Q: The target is a GAF domain-containing protein from Bacilli: MSQKTERYELLIQQAKGLLTGEFDLVANMSNLASLIFSELPDLNGTSFYRYQNDELILGPFQGKPACMHIAVGAGVCGTVAETKQSEIVPDVHQFKGHIACDSASNSEIVVPIFQDGQFFGVLDLDSPKFNTFDEVDDHYLSQIAPIVFGVPAEKGVIA

The starting binder is a nanobody: QVQLVETGGGLVQPGGSLRLSCTASGFDFIYRNMNWVRQAPGKGLEWLSSIHSSNGFITYADSVKGRFTISRDNAKNTLYLQMNSLQPDDTAVYFCARTKNPSRPREFDYWGQGTQVTVSS

Here is the predicted structure of the unmutated complex.
């Protein structure tokens, strides 16, 4: 088991412990963004964006001030809102449609968040290093982000 | 090293069902998005379905939506395709394929050998 995998397994336990029995979405996104930002290495931003009115609107985040509105199809986050597929960006400066919300970022991962199969928004992590993120990050962040909606009273079924 | 091995093909009558399996080895299957693709005789490749490694996000081509169901068992490193209401134009070689990069969901870096499905009276 790699150091990255061990860190994510602990992070899942931490997130569940922190958010069990808590159902306020703003509070949960706030604490989860803070937990991710504090526990993962090499981050300079961790942001939730909520899909509302056919755009992404900034939610709770950690790091420097970020873009408040992102059009579908614009930048990394907007591309994820359009395609519903994660974006693993080794070098943000080579990403077509780059949005300069934070000039200190060099790599980025954006994962879509679904609630009961419905697109809710995205979780965006930025790093000042190149090539920070890979498929392991996508796998775990895609599991971690929905924890903000609360833990089901009974074991859920995943298709 | 990377291996994807499809099984479960065969001959079936119209209206019948088959379940295909794809066993993966040589990579960490749990972290990878997986796909089913088919090639009918004399035709090009047709993407059928994709499944995300963990979040349950699944997509289907319109041609199979409602009839085919993709699923995965990460503990067994196995991808599945349940095919119902099969018709003669579903006759094809069915391939399991691994998504190269989540950002490019229709680019596949590794493929299985394929399994033949024949729907015929």
């Amino acid at each position: 088991m790699s150091q990255k995998t061990e860190r994510y397994e602990l992070l899942i336990q931490q997130a569940k412990g922190l958010l069990t029995g808590e159902f306020d979405l703003v509070a949960n996104m706030s604490n989860l963004a803070s937990l991710i930002f504090s526990e993962l290495p090499d981050l300079n931003g961790t942001s939730f964006y909520r899909y509302q009115n056919d755009e992404l609107i900034l939610g709770p985040f950690q790091g420097k001030p970020a873009c408040m509105h992102i059009a579908v199809g614009a930048g990394v986050c907007g591309t994820v809102a359009e395609t519903k597929q994660s974006e693993i960006v080794p070098d943000v400066h080579q990403f077509k449609g780059h949005i300069a919300c934070d000039s200190a970022s060099n790599s980025e991962i954006v994962v879509p968040i679904f609630q009961d199969g419905q697109f809710f928004g995205v979780l965006d992590l930025d790093s000042p290093k190149f090539n920070t993120f890979d498929e392991v990050d996508d796998h775990y962040l895609s599991q971690i982000a929905p924890i903000v909606f609360g833990v089901p009273a009974e074991k859920g079924v995943i298709a | 090293q990377v291996q994807l091995v499809e099984t479960g093909g065969g001959l079936v009558q119209p209206g019948g069902s088959l379940r295909l399996s794809c066993t993966a080895s040589g990579f960490d299957f749990i972290y990878r998005n997986m796909n089913w693709v088919r090639q009918a005789p004399g035709k090009g490749l047709e993407w059928l379905s994709s499944i995300h490694s963990s979040n349950g996000f699944i997509t289907y081509a319109d041609s199979v939506k409602g009839r085919f169901t993709i699923s995965r068992d990460n503990a067994k490193n196995t991808l599945y395709l349940q095919m119902n209401s099969l018709q003669p134009d579903d006759t094809a070689v069915y391939f399991c394929a691994r998504t190269k990069n989540p950002s490019r969901p229709r680019e596949f870096d590794y493929w299985g050998q394929g399994t033949q499905v024949t729907v015929s009276s």

How does it sit on the target?

A: Nothing here is measured in a lab: the structures are predicted, and each effect is judged by the model's interface score. Numbering is sequential along each chain, not by an antibody scheme.

In CDR1, I30 and Y31 lie against the target helix around H139, and R32 pairs with target E135. In CDR2, H52 and S53 hydrogen-bond to target D138 and H139, while F57 rests on target F114. CDR3 meets the target's loop and strand from Q85 to I88.

Q: What does S54R in CDR2 do?

A: It is predicted to weaken binding greatly. Serine hydrogen-bonds to the backbone of target H139 and lies against Q143. With arginine, the model cannot place the binder reliably, perhaps because a long, charged side chain lacks room beside the helix.

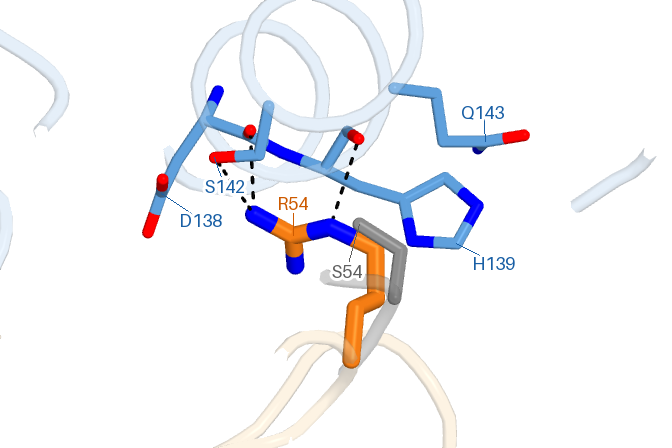
S54R is shown with the old side chain gray, the new one orange, and target D138, H139, S142 and Q143 blue. Throughout, dashed lines are the polar contacts of just the one model drawn; a bond that most other predictions lack is treated as absent in the text.

Q: And Y31F in CDR1?

A: Computed binding goes up, making this the best design so far. Removing the hydroxyl costs hydrogen bonds to target T5 and Y140, and contact with E135 goes too, but the ring still sits against V136, H139 and Y140. This patch seems to value a nonpolar ring over those bonds.

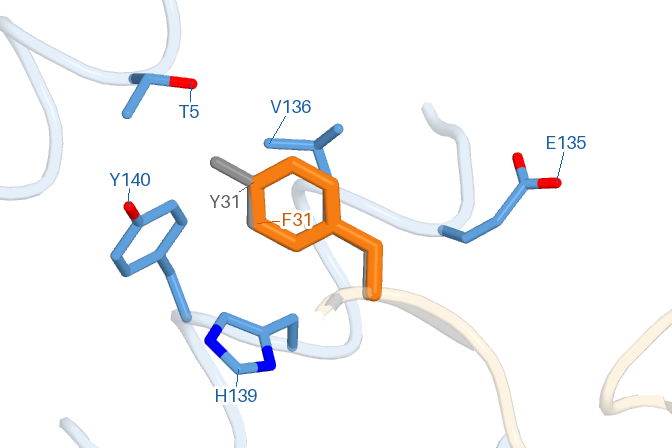
Y31F is shown with target T5, E135, V136, H139 and Y140.

Q: What about adding R32K+G56L?

A: The pair is expected to help greatly and is carried forward. K32 keeps the salt bridge to target E135, while L56 reaches target Q143, where glycine had no lasting contact. Binder H52, F57 and P102 gain packing, though S54 loses target H139 and N55 loses target F114. Leucine may fill empty space, but neither edit is tested alone.

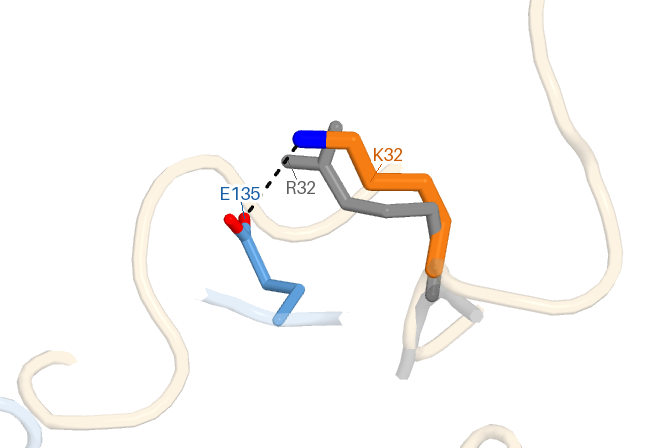
R32K is shown with target E135.

Q: How does F31T+S53K+S103Q fare?

A: This mutant is far less likely to bind, by the model, and has no dependable pose. It replaces the F31 ring and two serines that hydrogen-bond to the target, S53 to H139 and S103 to E87 and I88. The blame cannot be divided among them.

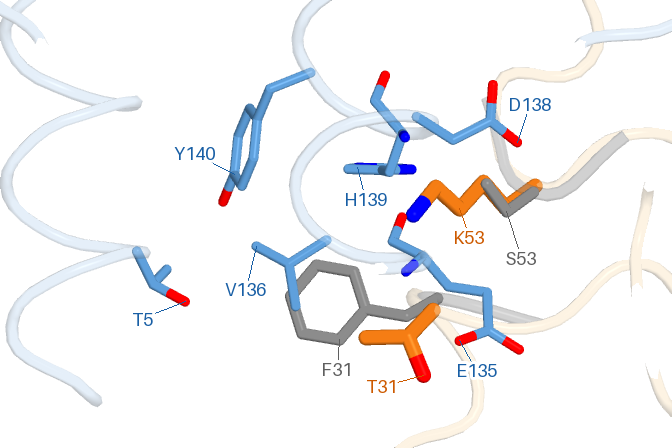
F31T and S53K are laid onto the earlier design's pose, near target V136, D138, H139 and Y140.

Q: What about L56V+S103Y?

A: Computed binding goes down sharply. V56 touches target S142 as well as Q143. In CDR3, Y103 leans on target E87 and I88 but loses serine's hydrogen bonds to them. A bulky ring may suit that strand poorly, though valine could contribute.

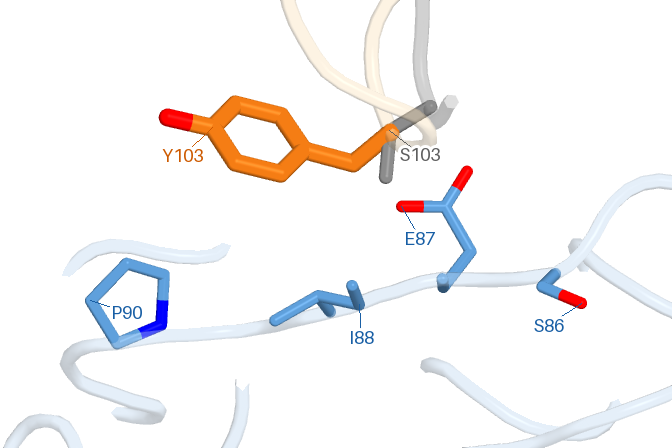
S103Y is shown with target S86, E87, I88 and P90.

Q: And F31T+L56Q+S103H?

A: It is far inferior by the score, and the model finds no convincing placement. Two nonpolar side chains facing the target helix turn polar while 103 grows larger, and any of these could matter.

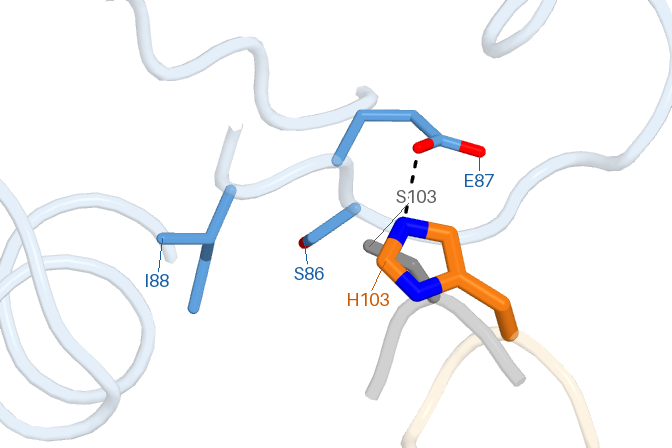
S103H is shown with target S86, E87 and I88.

Q: What does S103G do alone?

A: It is predicted to strengthen binding and is kept. Serine's hydrogen bonds to target E87 and I88 give way to a backbone-to-backbone bond with S86. Binder P102 also gains contact with target S86, and F31 with target E135. Glycine's small size and flexibility probably let CDR3 settle against the target loop.

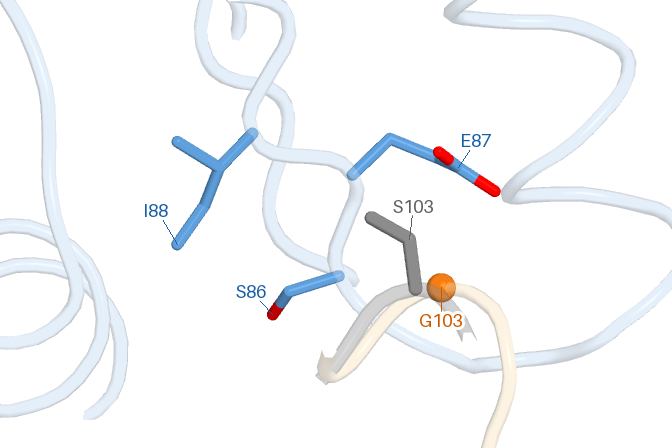
S103G is shown with target S86, E87 and I88.

Q: How about F57Q in CDR2?

A: Computed binding is about the same, so F57 stays. Glutamine keeps contact with target F114 and loses S142, suggesting that a ring is not essential here.

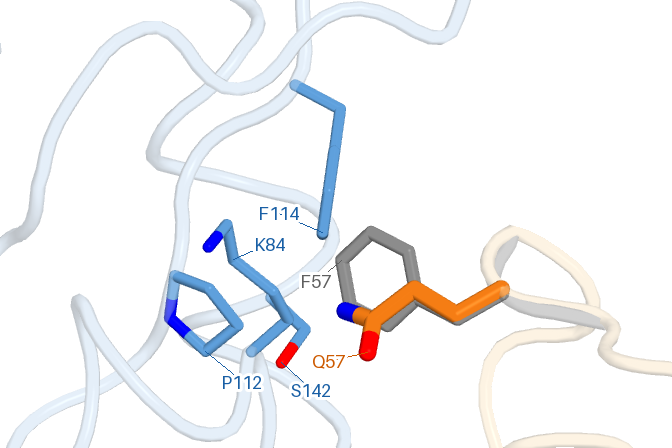
F57Q is shown with target K84, P112, F114 and S142.

Q: And D28E in CDR1?

A: It is expected to make little difference and is set aside. Neither acid makes lasting contact with the target, and the charge is unchanged.

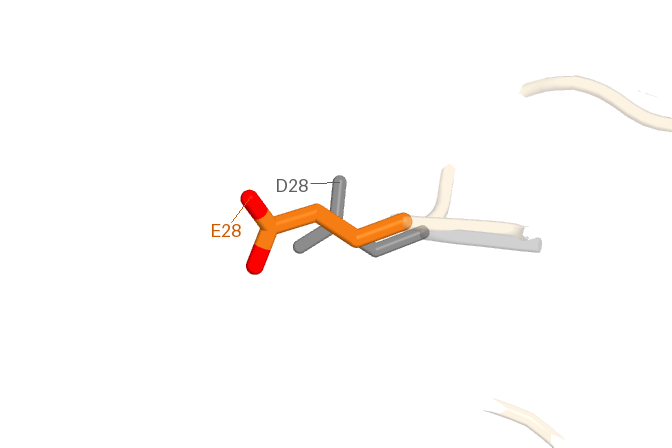
D28E is shown with no target residue close enough to draw.

Q: What about both, D28E+F57Q?

A: The mutant is roughly level by the score, so the best design so far stands. As in the single mutants, E28 stays off the target and Q57 rests on target F114.

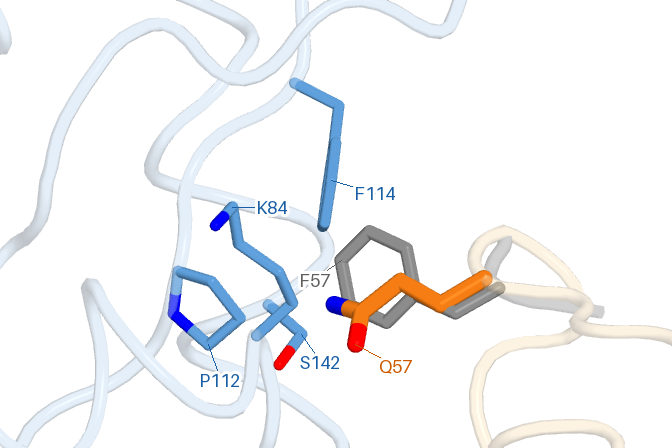
F57Q in the double mutant is shown with target K84, P112, F114 and S142.

Q: What does H52S in CDR2 do?

A: It is expected to hurt badly. Histidine both hydrogen-bonds to and presses against target D138, and with serine no reliable pose emerges. Serine is probably too short to do the same job.

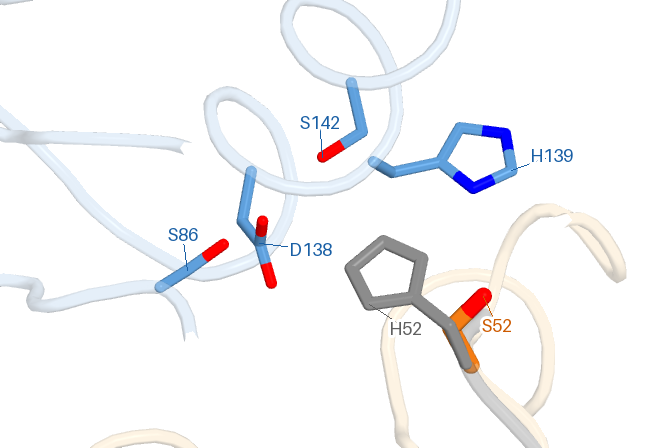
H52S is laid onto the earlier design's pose, near target S86, D138, H139 and S142.

Q: And S54T+F57R?

A: This mutant is less likely to bind, by the model. T54 adds contact with target H139 while keeping Q143. R57 keeps target F114, loses S142, touches P112 and hydrogen-bonds to S86. These contacts do not explain the decline.

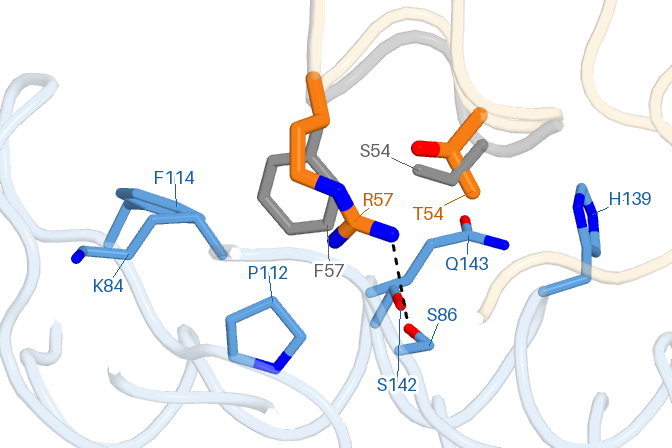
F57R and S54T are shown with target S86, P112, F114, H139 and Q143.

Q: How does D28E+N55G+L56I fare?

A: It is superior by the score, and all three edits are carried forward. Positions 28 and 55 have no lasting target contact before or after. I56 covers target S142 as well as Q143, while F31 loses target E135. Isoleucine may fit the helix better, or glycine may ease the CDR2 turn; D28E did little alone.

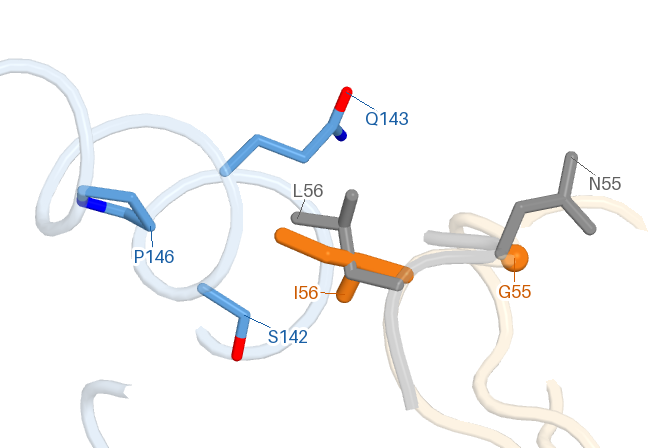
L56I and N55G are shown with target S142, Q143 and P146.

Q: What about I30Y+F31M in CDR1?

A: It is predicted to weaken binding greatly, leaving no trustworthy pose. I30 holds target H139 through its backbone and side chain, and F31 covers target V136, H139 and Y140. Tyrosine may crowd the helix, or flexible methionine may replace a flat ring poorly.

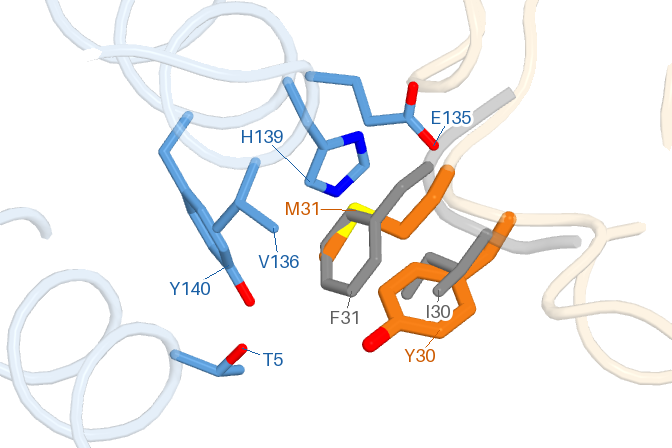
F31M and I30Y are shown with target V136, H139 and Y140.

Q: And P105A in CDR3?

A: Computed binding goes down. Proline rests against target Q85, and alanine loses that contact. Proline's rigidity may also help shape the loop.

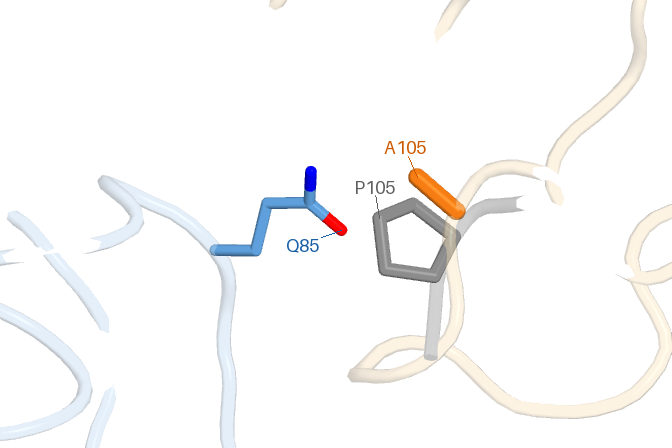
P105A is shown with target Q85.

Q: What does G103N do?

A: It is expected to hurt greatly. Asparagine trades the backbone bond with target S86 for hydrogen bonds to E87 and the I88 backbone, and presses on E87. Serine makes similar bonds and also trails glycine, so close backbone approach seems to matter more.

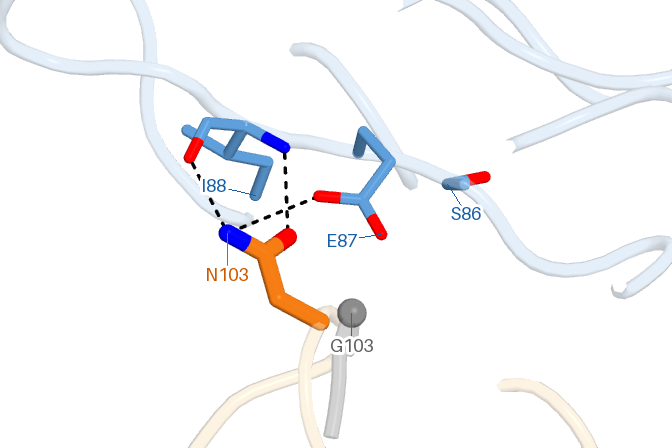
G103N is shown with target S86, E87 and I88.

Q: Which design is best overall?

A: The one carrying D28E+Y31F+R32K+N55G+G56I+S103G: QVQLVETGGGLVQPGGSLRLSCTASGFEFIFKNMNWVRQAPGKGLEWLSSIHSSGIFITYADSVKGRFTISRDNAKNTLYLQMNSLQPDDTAVYFCARTKNPGRPREFDYWGQGTQVTVSS

By the model, it is far more likely to bind than the start, and its interface is predicted with confidence.

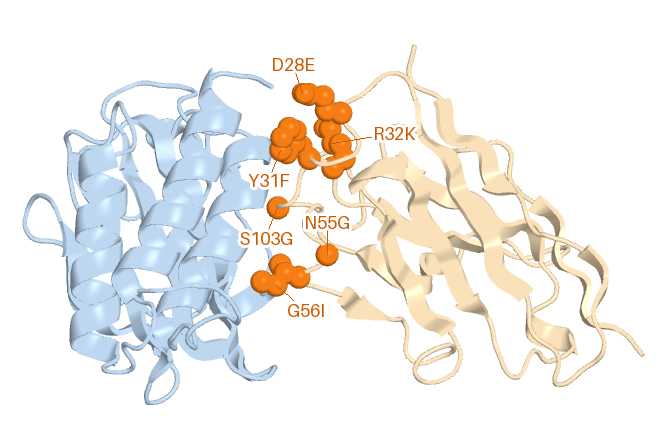
The final complex is shown with the target pale blue, the binder pale orange, and side chains that differ from the start as orange spheres.

Q: What does this target want from a binder?

A: Along the target helix, the predictions favor nonpolar I30 and F31 around target H139, a positive residue at 32 opposite target E135, and histidine at 52 against target D138. They favor keeping small serines at 53 and 54, with an aliphatic side chain at 56 near target Q143, though that position only changes alongside others. Position 57 accepts phenylalanine or glutamine against target F114. In CDR3, they favor glycine at 103 for its backbone bond to target S86, with prolines packing at 102 and 105.

They argue against arginine at 54, larger side chains at 103, and shortening H52 or P105. Every mutant lacking a ring at 31 also fares badly, although each carries other edits.